Biochemist: An isoleucine with acidic neighbours sits at the heart of this site, on a DUF2531 family protein from Stenotrophomonas koreensis.

The target sequence is: MGMIGSWLLLAAVAAADTQWQPPPAELRGVWFQQDPEQLQCQRLLQARDPWEHEGSVLIGALWIDDRVLHNWADYGEGDIHQVVRSVQVSPTQWQLEVSVGIDTLPDLEQDSSFPLWLSLADGVLVWHEQTGQRYTRAWQRCSDLPPRPDGN

The starting minibinder, 78 residues long, is: MSPVAYYIKLYKAGGRKSPEVKRTLAGFVEVAIKEIERVLKNGDAPSPAARDFLERRLDRYRQLLAKLRGEIAADEAQ

A model of the two together, with the target as the first chain:
């Protein structure tokens, strides 16, 4: 383990310096903002094919997978975040630096990044930004990620 | 695809070298900002989630516009 572990640590550091990092695995899934009616999650769970009508049941979702944190809008558009840097500061808290693309993937050179703080407790994800005006939103986990239509 | 999204793709695909692409994108972003500001001022967002999304999109569009204006000014100084 020593020699192999040392190589794995070096590779992980190199990847963090040069490319996007995956979002934390614990946070992956489909989330909706907390709302007394919870109708959006119910519509997704009852959908026979969530990709029907160009994914309309996903509108308003926060989609977190191994590549993006995507605030889902019409036609699969919306705000698409990729992780520049990720630090887990406790078992339930992450400090991320993310870049966001408007209706498309972000570009490291052209799209600005900002600190994003995430915490998870009792199935509730708190999304917190401190860029100028503070933004804090609570998200409730709805489901695992449905398979994408083309096998993704 | 919205005009903003289309021109963002052109910009990223090499349109950064085109003052016309940048000026056109800035124009579309300005229009989008004004429309979002109108919707938010008038309370016309159809839900709290939609209002939240529009507020975040407005912030992102303002940042993009500032970046584009800086680049356009740099181009004109050449």
């Amino acid at each position: 383990m020593g020699m192999i572990g040392s190589w794995l640590l070096l590779a992980a550091v190199a990847a963090a310096d040069t490319q996007w990092q995956p979002p934390p695995a614990e946070l992956r899934g489909v989330w909706f903002q907390q709302d007394p009616e919870q109708l959006q999650c119910q519509r997704l769970l009852q959908a026979r094919d969530p990709w029907e009508h160009e994914g309309s049941v996903l509108i308003g979702a926060l989609w977190i997978d191994d590549r993006v944190l995507h605030n889902w809008a019409d036609y699969g558009e919306g705000d698409i975040h990729q992780v520049v840097r990720s630090v887990q500061v406790s078992p339930t808290q992450w400090q991320l630096e993310v870049s966001v693309g408007i209706d498309t993937l972000p570009d490291l050179e052209q799209d600005s990044s900002f600190p994003l703080w995430l915490s998870l407790a009792d199935g509730v994800l708190v999304w917190h930004e401190q860029t100028g005006q503070r933004y804090t939103r609570a998200w409730q986990r709805c489901s695992d990620l449905p398979p994408r239509p083309d096998g993704n | 695809m919205s005009p903003v999204a289309y021109y963002i793709k052109l910009y990223k695909a090499g349109g950064r070298k085109s003052p016309e692409v940048k000026r056109t994108l800035a124009g579309f972003v300005e229009v989008a900002i004004k429309e979002i500001e109108r919707v938010l001022k008038n309370g016309d967002a159809p839900s709290p989630a939609a209002r939240d999304f529009l507020e975040r999109r407005l912030d992102r569009y303002r940042q993009l516009l500032a970046k584009l204006r800086g680049e356009i000014a740099a181009d004109e100084a050449q």

How do they meet?

Structural biologist: The structures and binding outcomes are all predictions, with no experiment behind them. That isoleucine is target Ile102, and binder helices 1 and 3 surround it with Ile8, Arg57, Arg60 and Tyr61. Basic binder side chains pair with the target's Asp79, Asp103, Asp111 and Glu129.

Biochemist: What does K12F do in helix 1?

Structural biologist: Predicted binding is reduced. Binder Lys12 forms a salt bridge with target Asp111 and a hydrogen bond to the backbone of target Leu105. A phenyl ring can do neither, which probably explains the loss, although the variant cannot be placed reliably. The starting design remains the current lead.

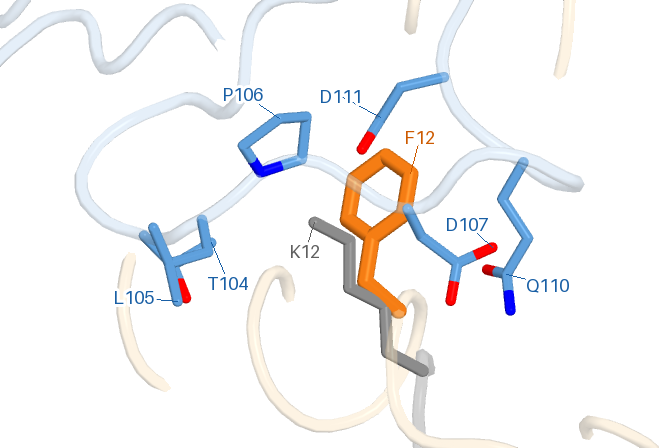
K12F laid onto the earlier pose, with the old side chain gray, the new one orange and target residues, including Leu105 and Asp111, blue. Only one of the repeated predictions is pictured each time, with dashes for its possible hydrogen bonds; the text goes by what most predictions agree on, which may be fewer bonds.

Biochemist: And R56H, in helix 3?

Structural biologist: Predicted binding is improved, so this becomes the current lead. Binder Arg56 has a salt bridge to target Glu129; His56 hydrogen-bonds to that glutamate and also rests against target Tyr135, suggesting that a compact polar ring suits both neighbours. Elsewhere, binder Ser2 and Tyr61 gain hydrogen bonds to target Glu77 and Asp103, respectively. Binder Phe53 and Arg57 each lose a contact with target Gly78, and Arg57 leaves target Ile102, so the effect may not be purely local.

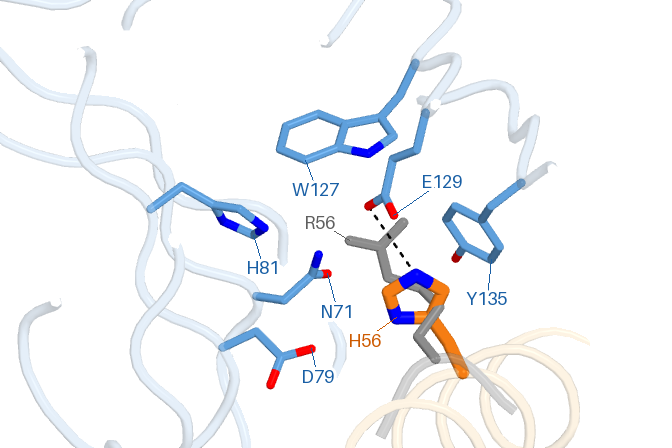
R56H among target residues including Glu129 and Tyr135.

Biochemist: What about F53Q, a turn earlier?

Structural biologist: It is predicted to be helpful, and joins R56H in the current lead. Binder Phe53 lies against target Asn71, Trp72 and Ala73, whereas Gln53 hydrogen-bonds to the Trp72 backbone. This target strand seems to prefer a backbone partner to a nonpolar cover. Binder Lys9 also settles against target Thr104, while binder Arg57 stops packing against target Gly78.

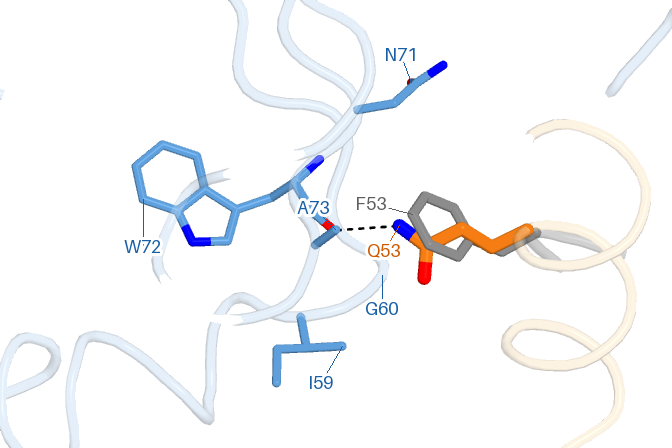
F53Q beside target Asn71, Trp72 and Ala73.

Biochemist: How does R60H fare, further along that helix?

Structural biologist: Predicted binding is greatly reduced. Binder Arg60 does two jobs: it packs against target Asp79, Val100, Ile102 and Phe114, and forms salt bridges with target Asp79 and Glu129. Histidine is shorter and mostly neutral, so it probably cannot do both, but its pose is too uncertain to tell.

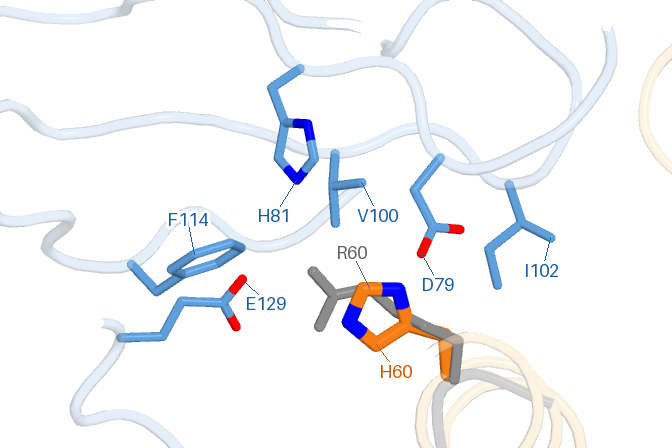
R60H with target Asp79, Val100, Ile102, Phe114 and Glu129.

Biochemist: Back in helix 1, what happens with I8T?

Structural biologist: That swap is predicted to be very harmful. Binder Ile8 nestles against target Ile102 and Thr104, while the smaller, more polar threonine holds no lasting contact. Binder Ser2 also loses a hydrogen bond to target Glu77, and binder Arg60 loses target Phe114. The target's isoleucine apparently needs enough nonpolar bulk opposite it.

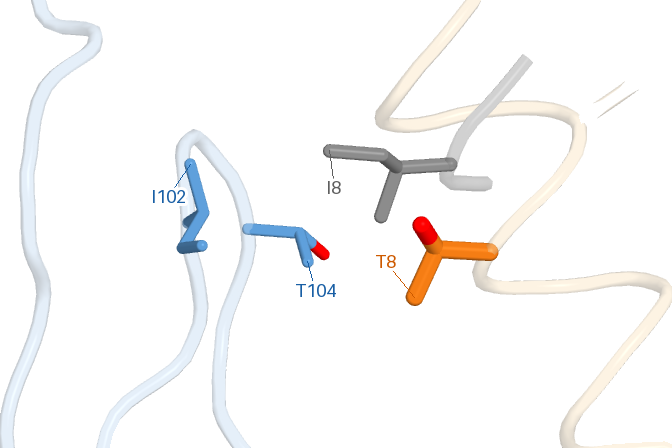
I8T facing target Ile102 and Thr104.

Biochemist: And K12L?

Structural biologist: Predicted binding is sharply reduced. In the current lead, binder Lys12 engages a whole target loop, hydrogen-bonding to Thr104 and the Leu105 backbone, pairing with Asp111, and meeting Gln110 through packing and its own backbone. The variant has no dependable pose, but leucine lacks the charged tip that this loop seems to gather around.

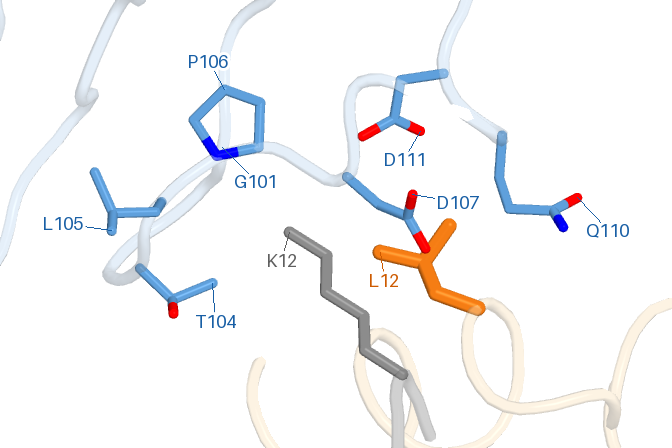
K12L beside target Thr104, Leu105, Gln110 and Asp111.

Biochemist: What does M1N do at the binder's N-terminus?

Structural biologist: It is predicted to be harmful. Methionine and asparagine both only graze target Glu77, so the contacts do not explain the difference.

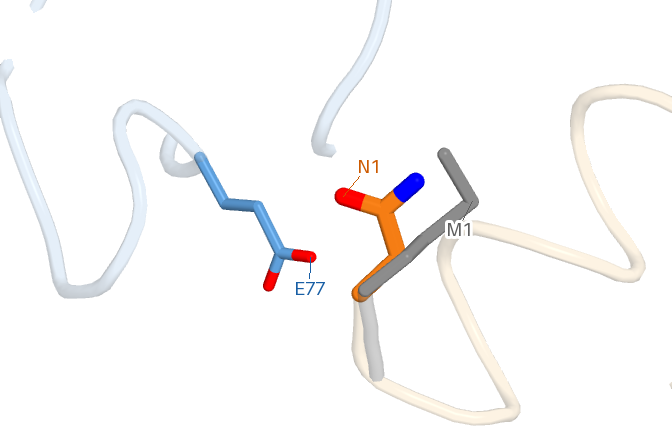
M1N near target Glu77.

Biochemist: How about Q53D?

Structural biologist: Predicted binding is reduced. Binder Asp53 gives up glutamine's bond to the target Trp72 backbone for a hydrogen bond to target Tyr135 and a salt bridge with target Arg137. Binder Asp52 already uses those partners, however, and loses its Tyr135 bond and its packing against Arg137, so the adjacent aspartates may be competing. The bond from binder Lys12 to target Thr104 goes too. Gln53 stays.

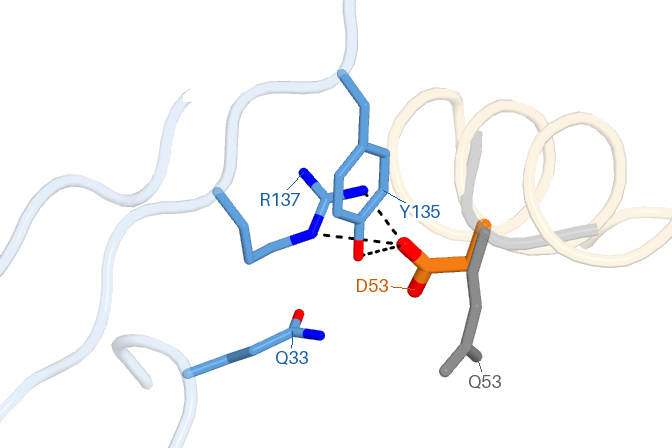
Q53D, with the old binder laid onto the new pose, near target Gln33, Tyr135 and Arg137.

Biochemist: What comes of R60N?

Structural biologist: Predicted binding is greatly reduced. Binder Asn60 hydrogen-bonds to target Asp79 and still touches target Ile102, but both of arginine's salt bridges and much of its packing disappear. Binder Ala5, Asp52 and Arg57 also lose contacts with target Asp103, Tyr135 and Asp79, respectively, though binder Lys12 gains target Asp107. Together with histidine, this suggests that position 60 needs length and positive charge.

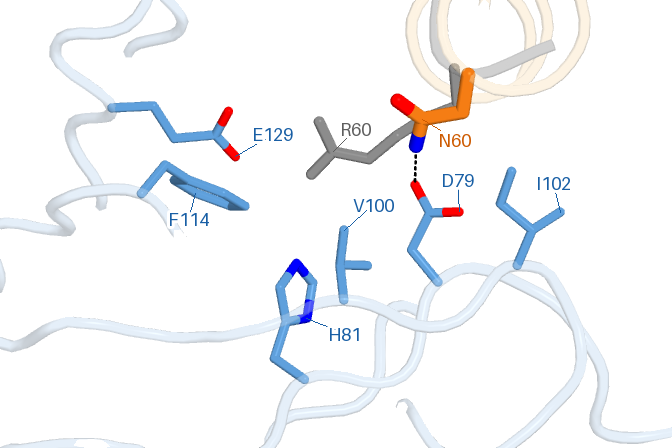
R60N with target Asp79, Ile102 and Glu129.

Biochemist: And A5K, in helix 1?

Structural biologist: The swap is predicted to be harmful. Binder Ala5 sits against target Glu77 and Asp103; lysine touches the same two acids without forming a salt bridge, and binder Asp52 loses its hydrogen bond to target Tyr135. Nearby opposite charges may offer little when the geometry keeps them from pairing.

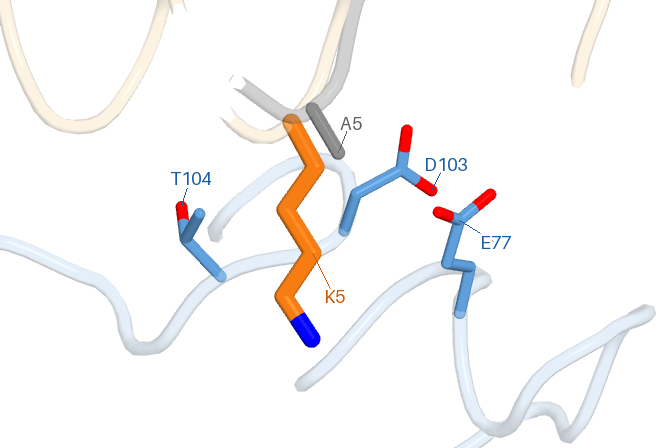
A5K beside target Glu77 and Asp103.

Biochemist: What is the effect of Y61Q in helix 3?

Structural biologist: Predicted binding is strongly reduced. Binder Tyr61 packs against target Ile102 and hydrogen-bonds to target Asp103, matching a nonpolar and an acidic neighbour at once. Glutamine can form hydrogen bonds but lacks the broad ring, a plausible cause that the variant's unreliable pose cannot confirm.

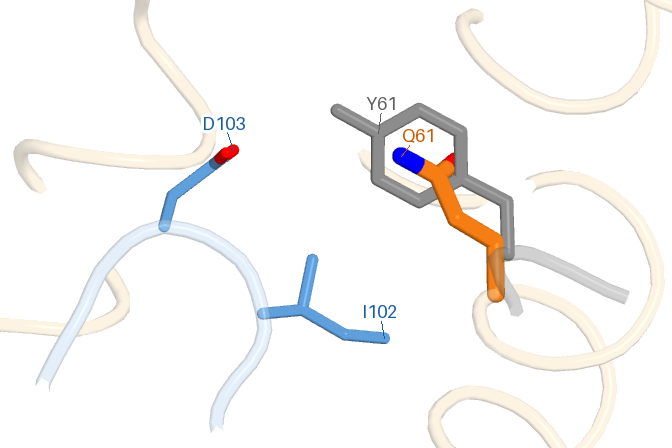
Y61Q facing target Ile102 and Asp103.

Biochemist: How does K12R turn out?

Structural biologist: It is predicted to be very harmful, despite keeping the charge. Binder Arg12 retains the links to target Leu105, Gln110 and Asp111 and adds packing against target Asp107, but lacks lysine's hydrogen bond to target Thr104. Binder Ala5, Lys9 and Arg60 lose packing against target Glu77, Thr104 and Phe114, respectively, while binder Ser47 gains a bond to target Gln40. The loop probably fits lysine's compact tip better than a wide guanidinium group.

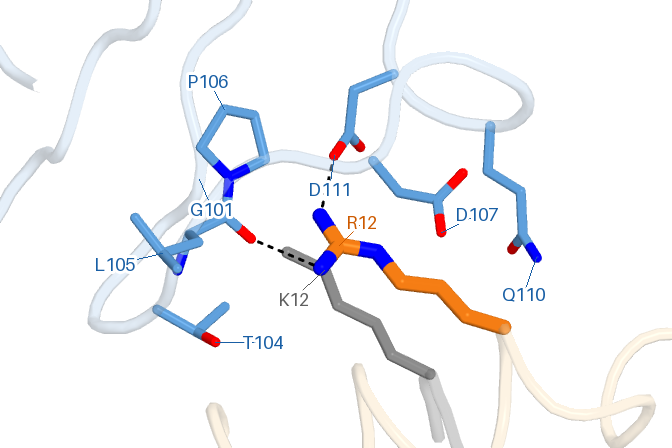
K12R among target Thr104, Leu105, Asp107, Gln110 and Asp111.

Biochemist: And M1H?

Structural biologist: Predicted binding is greatly reduced. Histidine loses methionine's faint touch on target Glu77, and binder Arg60 comes away from target Phe114. Such small changes do not account well for so large a drop.

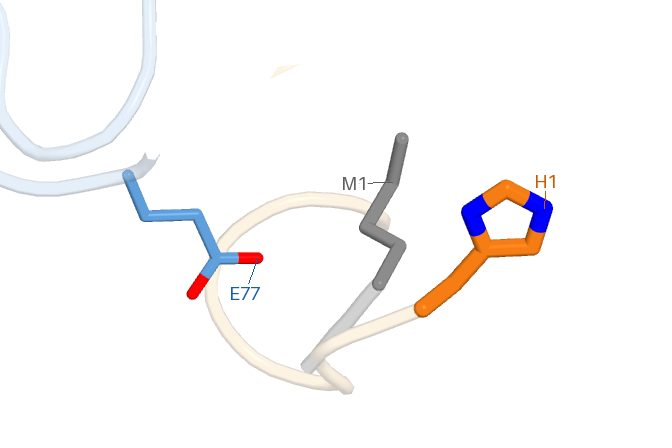
M1H near target Glu77.

Biochemist: What about A5H?

Structural biologist: This one is predicted to be very harmful. Binder Ala5 fits against target Glu77 and Asp103, and with histidine there the complex cannot be modelled with confidence. Since lysine also fares worse than alanine, space may be limited.

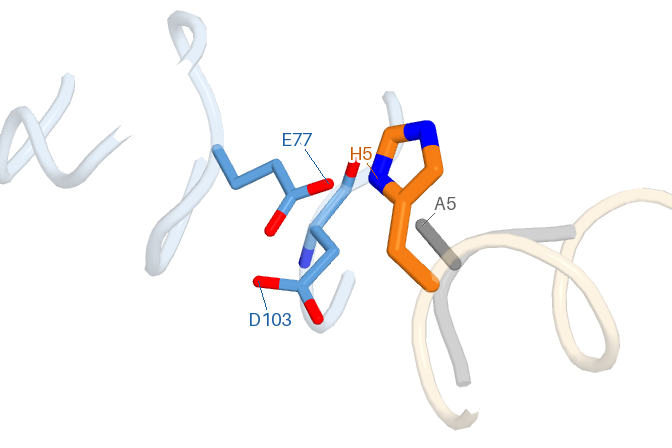
A5H beside target Glu77 and Asp103.

Biochemist: Still in helix 1, what does Y11K do?

Structural biologist: Predicted binding is sharply reduced. Binder Tyr11 only brushes target Gln110, and the variant's placement is uncertain, so the contacts give no explanation. The ring might support the binder's own fold. The current lead still carries just R56H/F53Q.

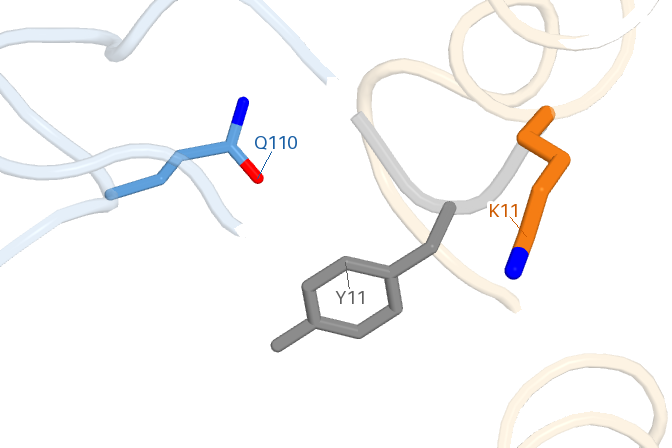
Y11K laid onto the earlier pose, near target Gln110.

Biochemist: And A50R, early in helix 3?

Structural biologist: Predicted binding is improved, and the variant becomes the current lead. Binder Ala50 has no consistent partner, whereas Arg50 reaches out to lie against target Ile59 and form a salt bridge with target Asp74. This extension of the interface apparently outweighs losing binder Ala5's packing against target Asp103 and binder Arg16's hydrogen bond to target Gln110.

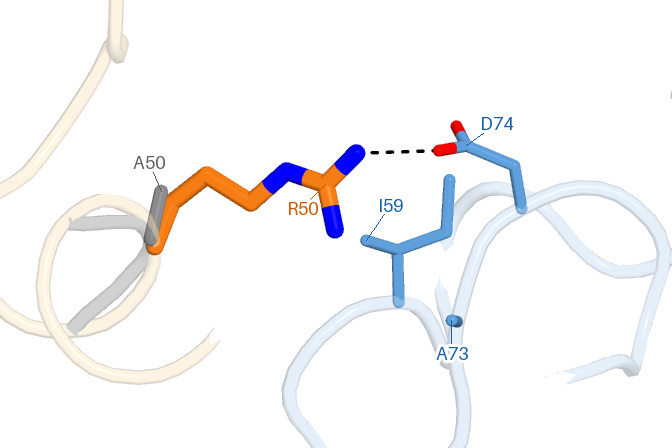
A50R with target Ile59, Ala73 and Asp74.

Biochemist: How does S47D fare, in the loop before that helix?

Structural biologist: Predicted binding is essentially unchanged, so the swap is not kept. Binder Ser47 skims target Gln40, and aspartate skims both that residue and target Arg43 without forming a salt bridge. Binder Arg60 loses its packing against target Val100, at no evident cost.

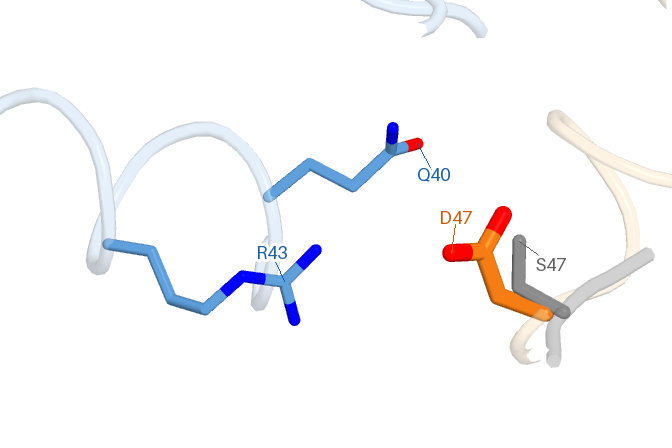
S47D near target Gln40 and Arg43.

Biochemist: What about A32M, in helix 2?

Structural biologist: It is predicted to be harmless, with no clear gain, and the current lead stands. Neither alanine nor methionine engages the target steadily, which is probably why the extra bulk matters little.

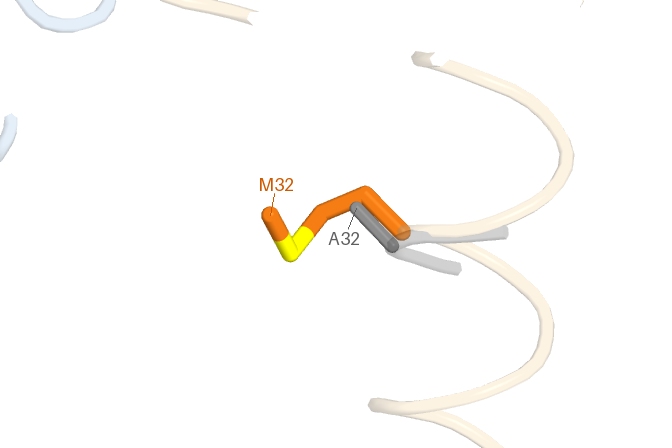
A32M, with no target residue close enough to be drawn.

Biochemist: And G70E, late in helix 3?

Structural biologist: Predicted binding is about unchanged, and glycine stays. Neither residue keeps a contact with the target, so the added charge seems to lie outside the interface.

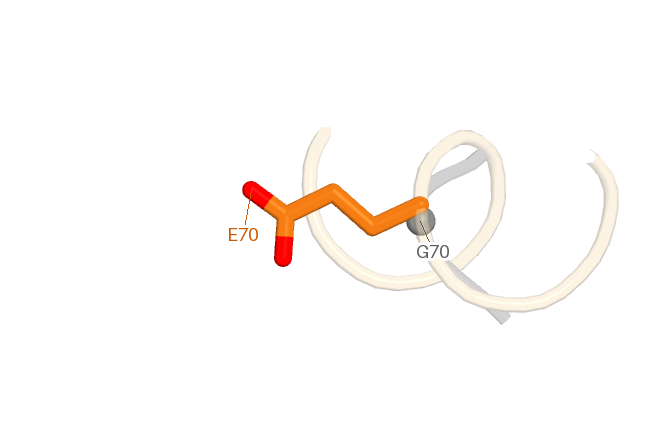
G70E, with no target residue within drawing range.

Biochemist: Which design comes out best overall?

Structural biologist: The one carrying A50R/F53Q/R56H, all in helix 3. Its predicted binding is greatly improved over the start, and its interface is modelled with confidence.

Its sequence is: MSPVAYYIKLYKAGGRKSPEVKRTLAGFVEVAIKEIERVLKNGDAPSPARRDQLEHRLDRYRQLLAKLRGEIAADEAQ

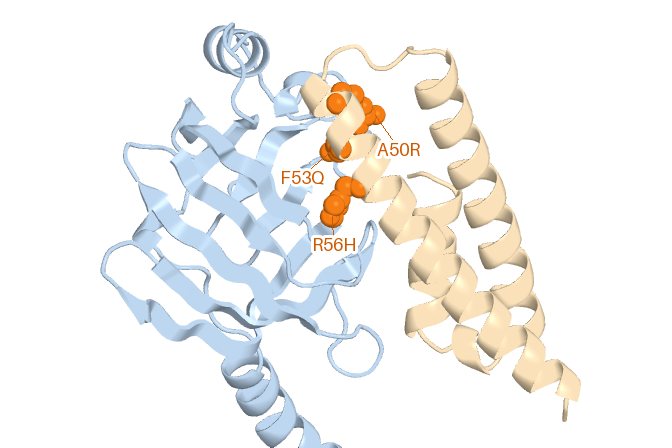
The whole final complex, with the target pale blue, the binder pale orange and the A50R/F53Q/R56H side chains as orange spheres.

Biochemist: So what does this target want from a binder?

Structural biologist: The predictions favor a nonpolar cover for target Ile102, supplied by binder Ile8, Tyr61, Leu64 and the stem of Arg60, with well-fitted positive charges around it. Binder Arg60 pairs with target Asp79 and Glu129, and binder Lys12 holds the target loop from Thr104 to Asp111, where even arginine is a poor substitute.

Along binder helix 3, they favor a long basic side chain at 50 for target Ile59 and Asp74, a neutral amide at 53 for target Asn71 and the Trp72 backbone, and a polar ring at 56 for target Glu129 and Tyr135.

They argue against shortening binder position 60, enlarging Ala5, trading Ile8 or Tyr61 for smaller polar residues, or placing a second acid at 53 beside Asp52. They also favor keeping binder Met1 and Tyr11, for reasons the contacts leave open, while positions 32, 47 and 70 tolerate the one swap each receives without a predicted benefit.